The target, an anti-sigma factor antagonist from Bacillaceae, had this sequence: MIQLSYSISGEHIVIQLSGDLDIESTELIEQELIPMLEKYQSIRLDFEKVLFVDSSGIGILMFLVQTLQEQNKEITICNVTAEVMEVLKLLQIPEILGESIFA

The starting binder, a nanobody of 116 residues, had this one: QLQLVESGGGLVQAGGSLRLSCTASGSTIFMGWFRQGPGKEREFVAVILVIGGRTYYVDSVKGRFTISRDNAKNTLYLQMNSLKSEDTAVYYCAALDANSPVGLYWGKGTRVTVSS

Backbone model:
């Protein structure tokens, strides 16, 4: 189960995700995180404590990123572990979402 | 395990249009198109997420190409308009399988040639 913590500075928010990004994360991200982020213009997702991602988790991540981009928000992803980044690269995710999103 | 079958490639004059299709044998998280031009590395073209139907495109095709999906037929489309010689490539369907193991699956490709 993924857990979320927040750090807010004006219209900027940093979301630290902790745990596994998988099918169990879908409701939290769709029903809690995405609605909460509507009021911020700059979002950083901190992946330092994301231990595992699967296909469903990749899908919800892409959905989250695109939703925020469609709202004309700045979205970045930081501190992705080497193990998780290798999964993302295998699936072409940085090319699809844009390399600049990953900082 | 997941099988992808492309069709719709062919020879077309610059300024013309083609529609590519790709049918998937199973459930996917996303489907998309990549292409490889002569002497070039494979590059991303467009992707559609199954959840929400959201799309991403490489900048060079925005406004000219449209990706769409027929959920009932499990079929991906790429409508290519205003084709240019630089669009000449083998176009590969790709998909992220909804079922494990985590992996991107590829079709065998369909050739598009844009002549002047």
């Amino acid at each position: 189960m993924i857990q979320l913590s927040y750090s807010i500075s004006g219209e900027h928010i940093v979301i630290q995700l902790s745990g596994d990004l998988d099918i169990e994360s879908t409701e939290l991200i769709e029903q809690e995180l995405i609605p909460m982020l509507e009021k911020y213009q700059s979002i950083r997702l901190d992946f330092e404590k994301v231990l595992f991602v699967d296909s469903s988790g990749i899908g919800i991540l892409m959905f989250l990123v695109q939703t925020l981009q469609e709202q004309n928000k700045e979205i970045t992803i930081c501190n992705v572990t080497a193990e998780v980044m290798e999964v993302l690269k295998l699936l072409q995710i940085p090319e699809i979402l844009g390399e600049s999103i990953f900082a | 395990q997941l099988q992808l079958v492309e069709s719709g490639g062919g020879l077309v004059q610059a300024g013309g249009s083609l529609r590519l299709s790709c049918t998937a044998s199973g459930s996917t998280i996303f489907m998309g198109w990549f292409r490889q031009g002569p002497g070039k590395e494979r590059e991303f073209v467009a992707v559609i997420l199954v959840i929400g139907g959201r799309t991403y495109y490489v900048d060079s095709v925005k406004g000219r190409f449209t990706i769409s999906r027929d959920n009932a037929k499990n079929t991906l489309y790429l409508q290519m308009n205003s084709l240019k010689s630089e669009d000449t490539a083998v176009y590969y369907c790709a998909a992220l399988d909804a079922n494990s193991p985590v992996g991107l699956y590829w079709g065998k490709g369909t050739r598009v040639t844009v002549s002047s």

The site was largely helical. Target residues I58, M62, F63, L91, I93, I96 and L97 formed a hydrophobic surface, bordered by the polar D54, S55, Q66, E70, Q92 and E95. The nanobody covered it with all three CDR loops and part of its framework. Numbering runs sequentially along each chain and follows no antibody scheme, and residues belong to the binder unless assigned to the target. All structures and outcomes here were computed, so they are plausible predictions that no measurement has checked.

The first mutant combined I51G in CDR2 with L96G in CDR3. I51 had rested on target F63, and L96 on target S55, I58 and L91. Predicted binding was far weaker, and the starting design remained the current lead. The mutant could not be placed reliably on the target. Stripping two hydrophobic side chains probably cost packing and loosened both loops, though the share of each substitution was unknown.

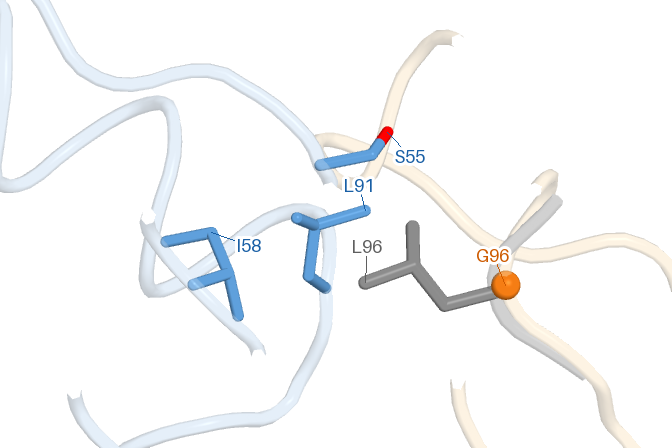
L96G near target S55, I58 and L91, laid onto the earlier design's pose, with the old side chain gray, the new residue orange and the target blue. Throughout, dashed lines are the polar contacts of just the one model drawn; some don't hold up in repeat predictions, and the text doesn't count them.

R54G removed a CDR2 arginine that lay against target Q66 and formed a salt bridge with target E70. Predicted binding was stronger, and this mutant became the current lead. The glycine only grazed target Q66, and the backbone hydrogen bond from framework F44 to target E95 disappeared. An exposed salt bridge often yields little once desolvation and the ordering of a long side chain are paid for, and glycine may also have eased the turn of the loop.

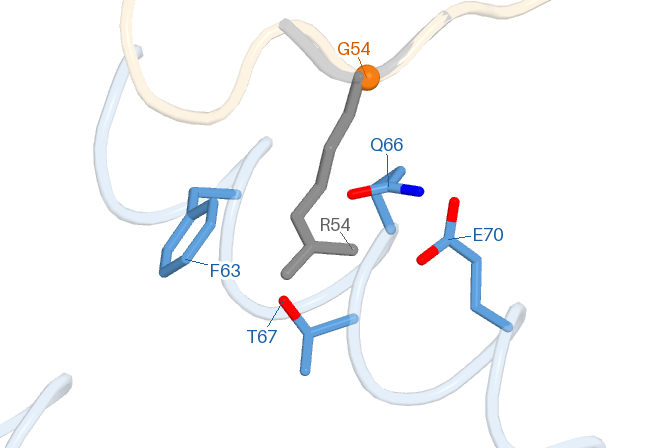
R54G beside target F63, Q66, T67 and E70.

I51P put proline in place of the CDR2 isoleucine that leaned on target F63. The result was much weaker predicted binding. No dependable pose emerged, so there were no new contacts to read. Proline restricts the backbone and lacks an amide hydrogen, and it may have bent the loop out of the shape that met the target's ring.

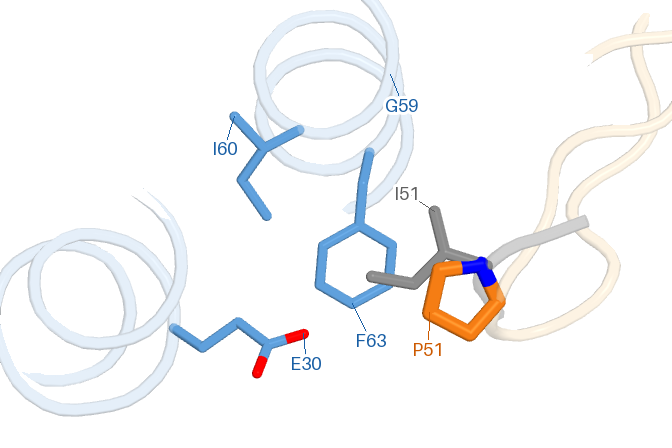
I51P, laid onto the earlier design's pose, with target E30, G59, I60 and F63.

I29L in CDR1 came together with L104V in CDR3. I29 had touched target S55, while L104 lay against target L91 and Q92. The pair was predicted to bind far more weakly than the current lead. L29 shifted to target S56, V104 met target L90 and L91 but no longer Q92, and F30 gained a contact with target L91 as V102 lost one. Both substitutions kept the chemistry and altered the shape, suggesting a poorer fit at one or both positions.

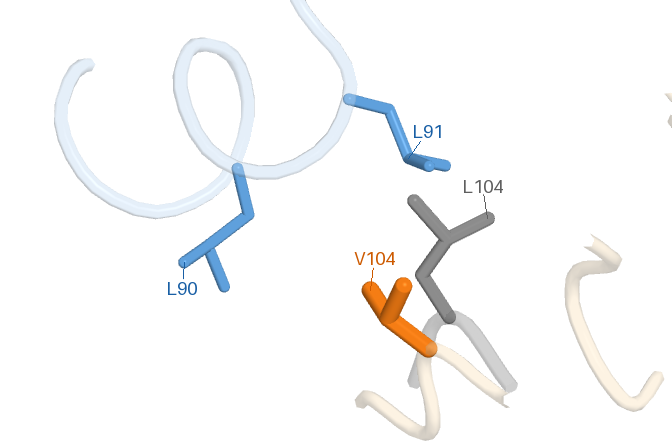
L104V near target L90 and L91, with the old binder laid onto the new pose.

V102T and L104F changed two CDR3 residues, the first in contact with target D54 and L91, the second with target L91 and Q92. Predicted binding weakened sharply. T102 merely brushed target S55, and F104 retained only target L91. Backbone hydrogen bonds appeared from R42 and F44 to target Q92 and from S100 to target S55, but D97 lost its own to that serine, and F30 left target I93 and I96. The new polar contacts apparently could not repay the lost hydrophobic packing.

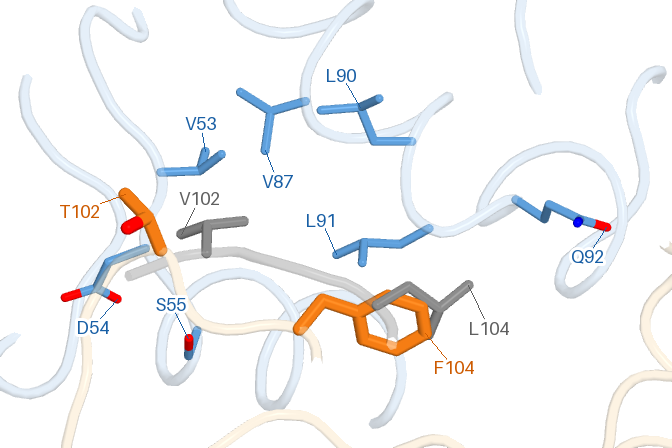
V102T and L104F among target D54, S55, V87, L91 and Q92.

G54R restored the CDR2 arginine, accompanied by S100N in CDR3. G54 had scarcely reached target Q66, and S100 had been just as marginal at target S55. Binding was predicted to be much weaker. The arginine regained its salt bridge with target E70, and backbone hydrogen bonds joined N100 to target S55 and F44 to target E95. These gains did not explain the decline. It agreed with the earlier preference for G54, although the asparagine could have contributed.

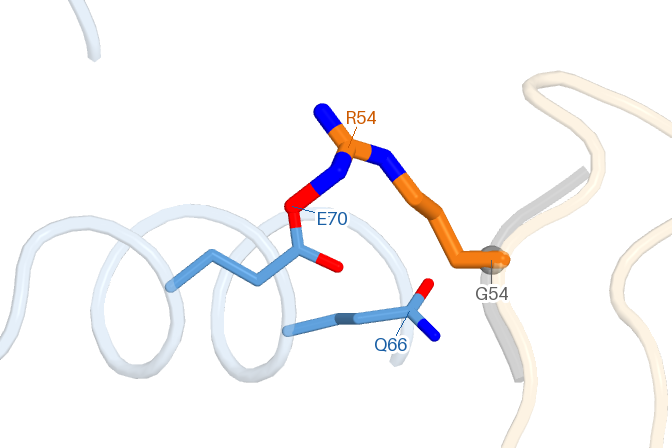
G54R facing target Q66 and E70.

F30L in CDR1 was paired with L49W in CDR2. F30 had sat against target M62, I93 and I96, and L49 against target M62 and F63. Predicted binding fell far below that of the current lead, and the mutant found no convincing position on the target. Shrinking one side chain may have left a gap, and enlarging the other may have crowded the target's helix, but the two effects could not be separated.

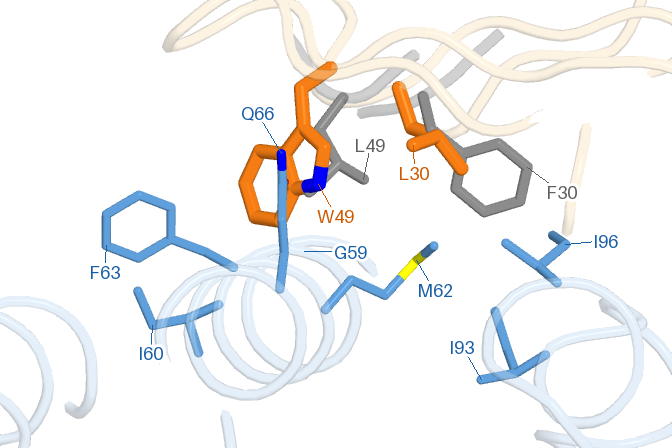
L49W and F30L around target M62, F63, Q66, I93 and I96.

Y56S shortened a residue just past CDR2. The tyrosine had lain against target Q66, I96 and L97 and hydrogen-bonded to the target backbone at M62 and Q66. Predicted binding was about the same, and the current lead kept its tyrosine. The serine made a hydrogen bond to target Q66, and F44 recovered its backbone bond to target E95. These may have offset the missing ring, or the tyrosine may have contributed less than its contacts implied.

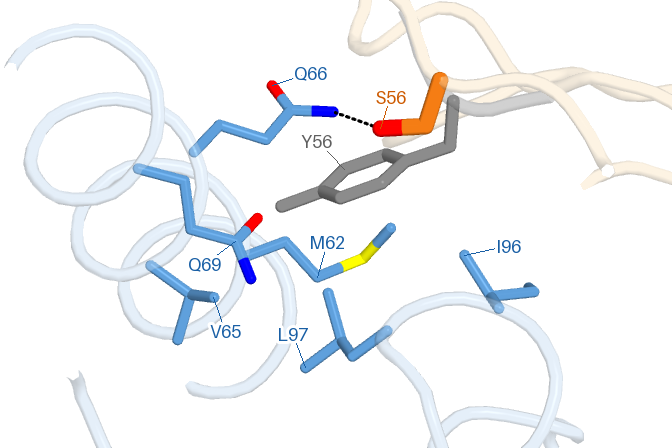
Y56S with target M62, Q66, I96 and L97.

L96Y introduced an aromatic ring near the start of CDR3, where leucine had nestled among target S55, I58 and L91. This made predicted binding far weaker, and the complex had no trustworthy arrangement. Tyrosine was probably too long and rigid for the space, and its hydroxyl would have been costly to bury against aliphatic side chains.

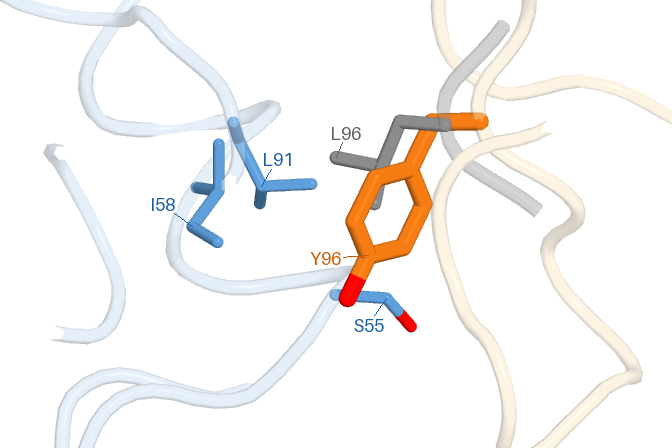
L96Y beside target S55, I58 and L91.

L104W replaced the CDR3 leucine that rested on target L91 and Q92. The mutant was predicted to bind much more weakly. The tryptophan lay on target L91 and hydrogen-bonded to its backbone, but contacts shifted across the interface. F30 lost target I96, F44 lost target E95 and L96 lost target I58, while I29, F30 and Y56 picked up target S56, I58 and M62, respectively. The large ring seemed to fit only by disturbing the seating of the whole nanobody.

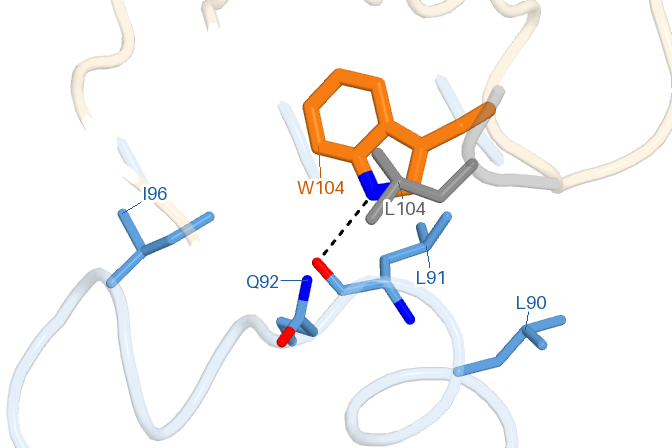
L104W near target L90, L91, Q92 and I96.

I29V trimmed one carbon from the CDR1 residue touching target S55. Predicted binding strengthened, and the mutant, now carrying V29 and G54, became the current lead. Valine kept the contact with target S55, F44 regained its backbone hydrogen bond to target E95, and L49 came off target F63. A smaller side chain with the same beta branching may have let the loop settle more comfortably against the start of the target's helix.

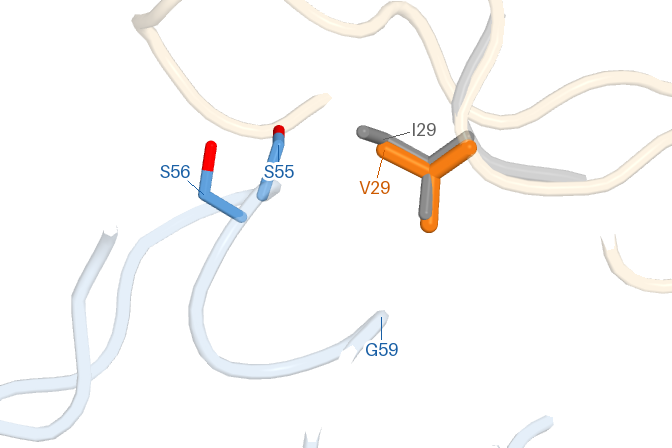
I29V next to target S55, S56 and G59.

V29Y then exchanged that valine, still lying on target S55, for tyrosine. Much weaker predicted binding followed. The ring reached both target S55 and S56, backbone hydrogen bonds formed from T55 to target Q66 and from S100 to target S55, and V102 met target V87. However, F30 lost target I93. Bulk at this polar edge may have pulled the neighbouring phenylalanine partly out of its hydrophobic seat.

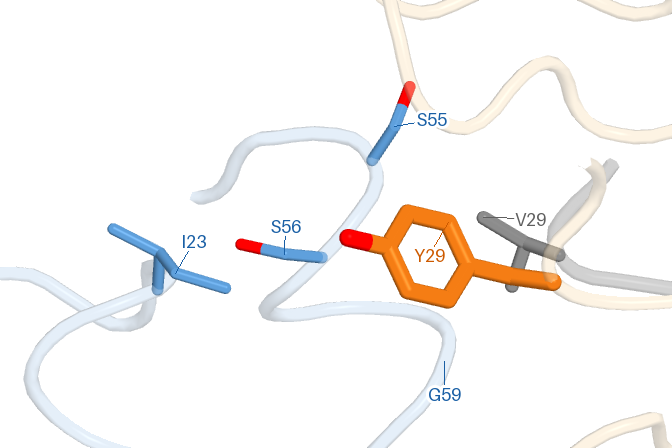
V29Y with target I23, S55, S56 and G59.

S100R placed arginine in the middle of CDR3, where serine had no persistent contact with the target in the current lead. Predicted binding was far weaker. The arginine found no steady partner either, despite the nearby target D54, so the contacts offered no explanation. An effect on the conformation of the loop was one possibility.

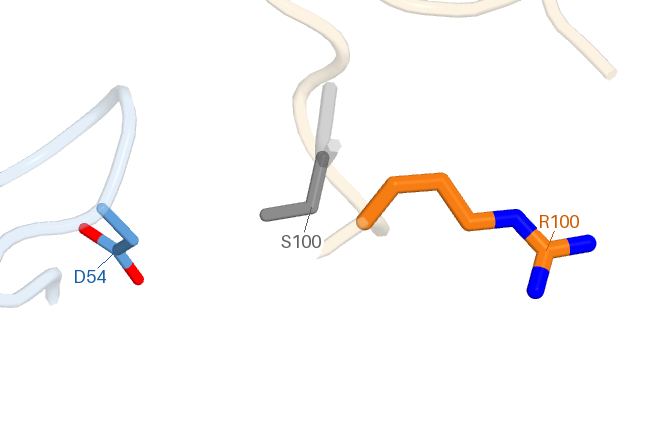
S100R near target D54.

L49V shortened the CDR2 leucine, which by then lay against target M62 and Q66. This weakened predicted binding. Valine reached only target M62, and Y56 lost a hydrogen bond to target Q69. The extra length of leucine was probably needed to span adjacent turns of the target's helix.

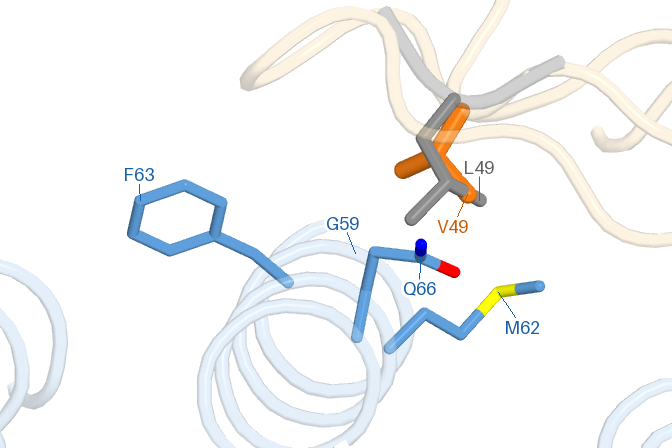
L49V facing target G59, M62, F63 and Q66.

Y56F was combined with P101I in CDR3. Y56 had rested on target Q66, I96 and L97, with hydrogen bonds to target Q69 and the backbone of target Q66, while P101 had made no lasting contact. Binding was predicted to be stronger, and both substitutions passed into the current lead. F56 gave up the hydrogen bonds, kept the packing and added target M62. I101 lay across target D54, S55, V87 and L91, taking over the first and last of these from V102. L49 moved from target Q66 back to F63, and S100 gained a backbone hydrogen bond to target S55. Broader hydrophobic coverage was the likely benefit, though neither substitution was tested alone.

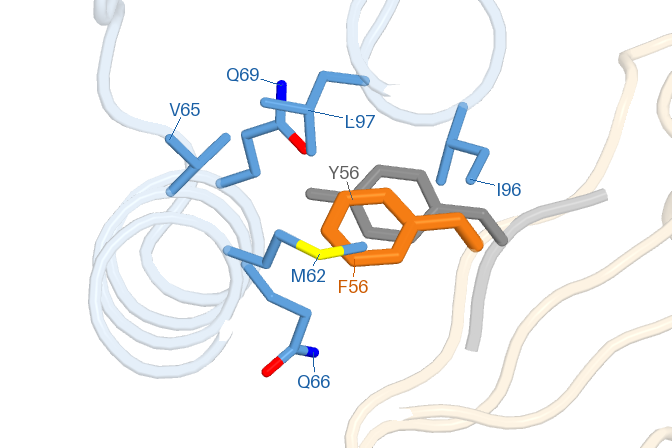
Y56F among target M62, V65, Q66, Q69, I96 and L97.

V29Q put a polar side chain where valine had touched target S55. Predicted binding hardly changed, and valine stayed in the current lead. Glutamine kept that contact and hydrogen-bonded to target S56, while A98 replaced S100 as a backbone partner of target S55. F56 lost target M62, and L96 lost target S55. A flexible amide seemed acceptable beside the two serines, with gains and losses roughly cancelling.

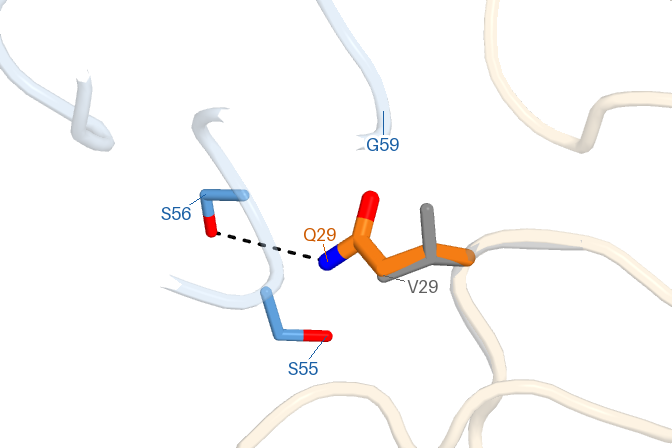
V29Q beside target S55, S56 and G59.

L96S and D97N altered neighbours in CDR3. The leucine had touched target S55, I58 and L91, and the aspartate had made a backbone hydrogen bond to target S55. The mutant had weaker predicted binding. N97 preserved the bond, but S96 only skimmed target S55 and L91, I101 lost target L91, and S100 lost its bond to target S55. A hollow left by the leucine was the likeliest cause, although removing the charge at 97 could also have mattered.

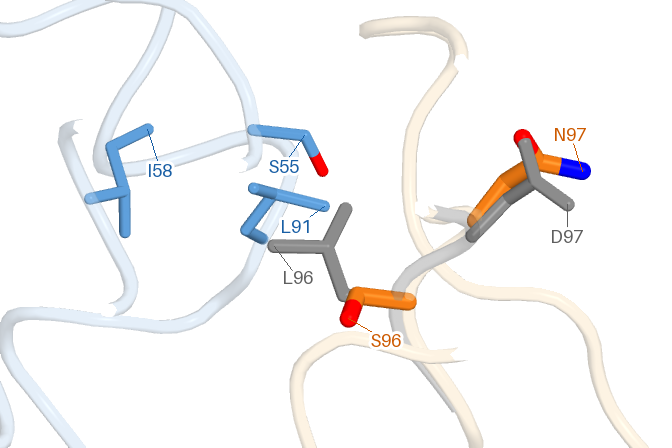
L96S and D97N with target S55, I58 and L91.

S100H changed the CDR3 serine that now made a backbone hydrogen bond to target S55. Predicted binding held about level, and the current lead was retained. Histidine made the same bond, as one might expect of an interaction through the main chain, and its ring apparently added nothing.

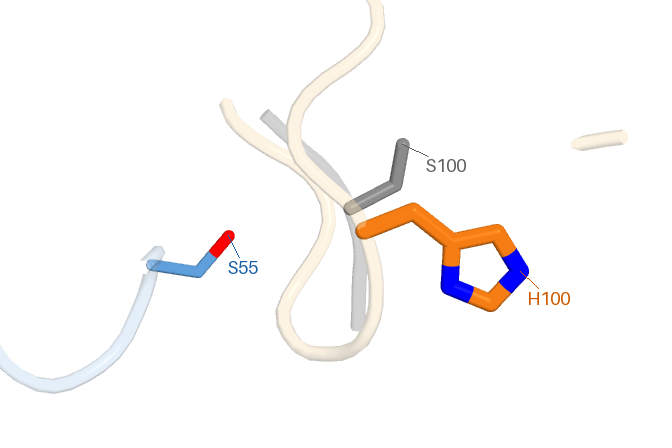
S100H next to target S55.

V47L, at the base of CDR2, came with G103Y in CDR3. V47 had rested on target I96, and G103 had been in faint contact with target L90 and L91. Predicted binding came out weaker. L47 added target M62, but Y103 only grazed target L91. F30 lost target I96, and I101 lost target D54 and S55 as V102 moved onto target D54, V87 and L91. The leucine may have crowded F30, or the tyrosine may have reshaped CDR3, or both.

The best design was therefore the one carrying I29V, R54G, Y56F and P101I. It had a confidently modelled interface and far stronger predicted binding than the start, and its sequence was: QLQLVESGGGLVQAGGSLRLSCTASGSTVFMGWFRQGPGKEREFVAVILVIGGGTFYVDSVKGRFTISRDNAKNTLYLQMNSLKSEDTAVYYCAALDANSIVGLYWGKGTRVTVSS

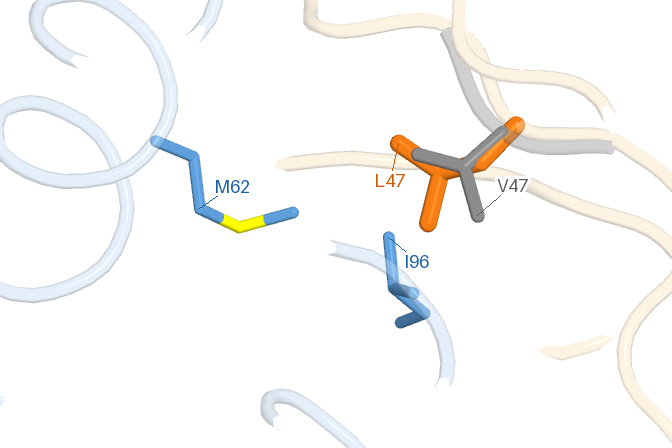
V47L, from the last mutant, beside target M62 and I96.



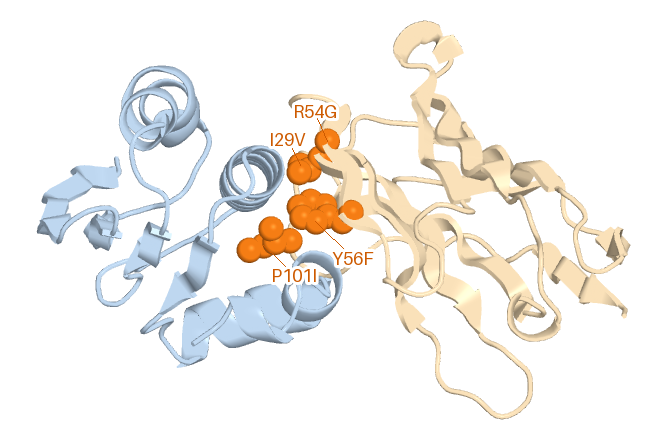
The whole final complex, with the target pale blue, the binder pale orange and the side chains that differ from the start as orange spheres.

The predictions favored a binder that covered the target's hydrophobic surface with closely fitted nonpolar side chains. The aromatic F30 lay on target M62, I93 and I96, and F56 on target M62, Q66, I96 and L97, although position 56 had also tolerated serine. F34, F44 and V47 gathered around target I96. Medium-sized aliphatic residues suited the rest: L49 and I51 on the target helix bearing M62 and F63, and L96, I101 and L104 around target L91. At the polar rim, the preferred arrangement was a compact valine or flexible glutamine at 29, glycine at 54, and backbone hydrogen bonds from positions 97 and 100 to target S55.

The predictions disfavored large aromatic rings at 29, 96 and 104, proline at 51, a shorter side chain at 49, and arginine at 54 or 100. Mutants that cut back L96 or L104 also fared poorly, though always alongside a second substitution. Extra hydrogen bonds or a salt bridge at the rim were no assurance of stronger predicted binding, least of all when they came at the expense of the packing around F30.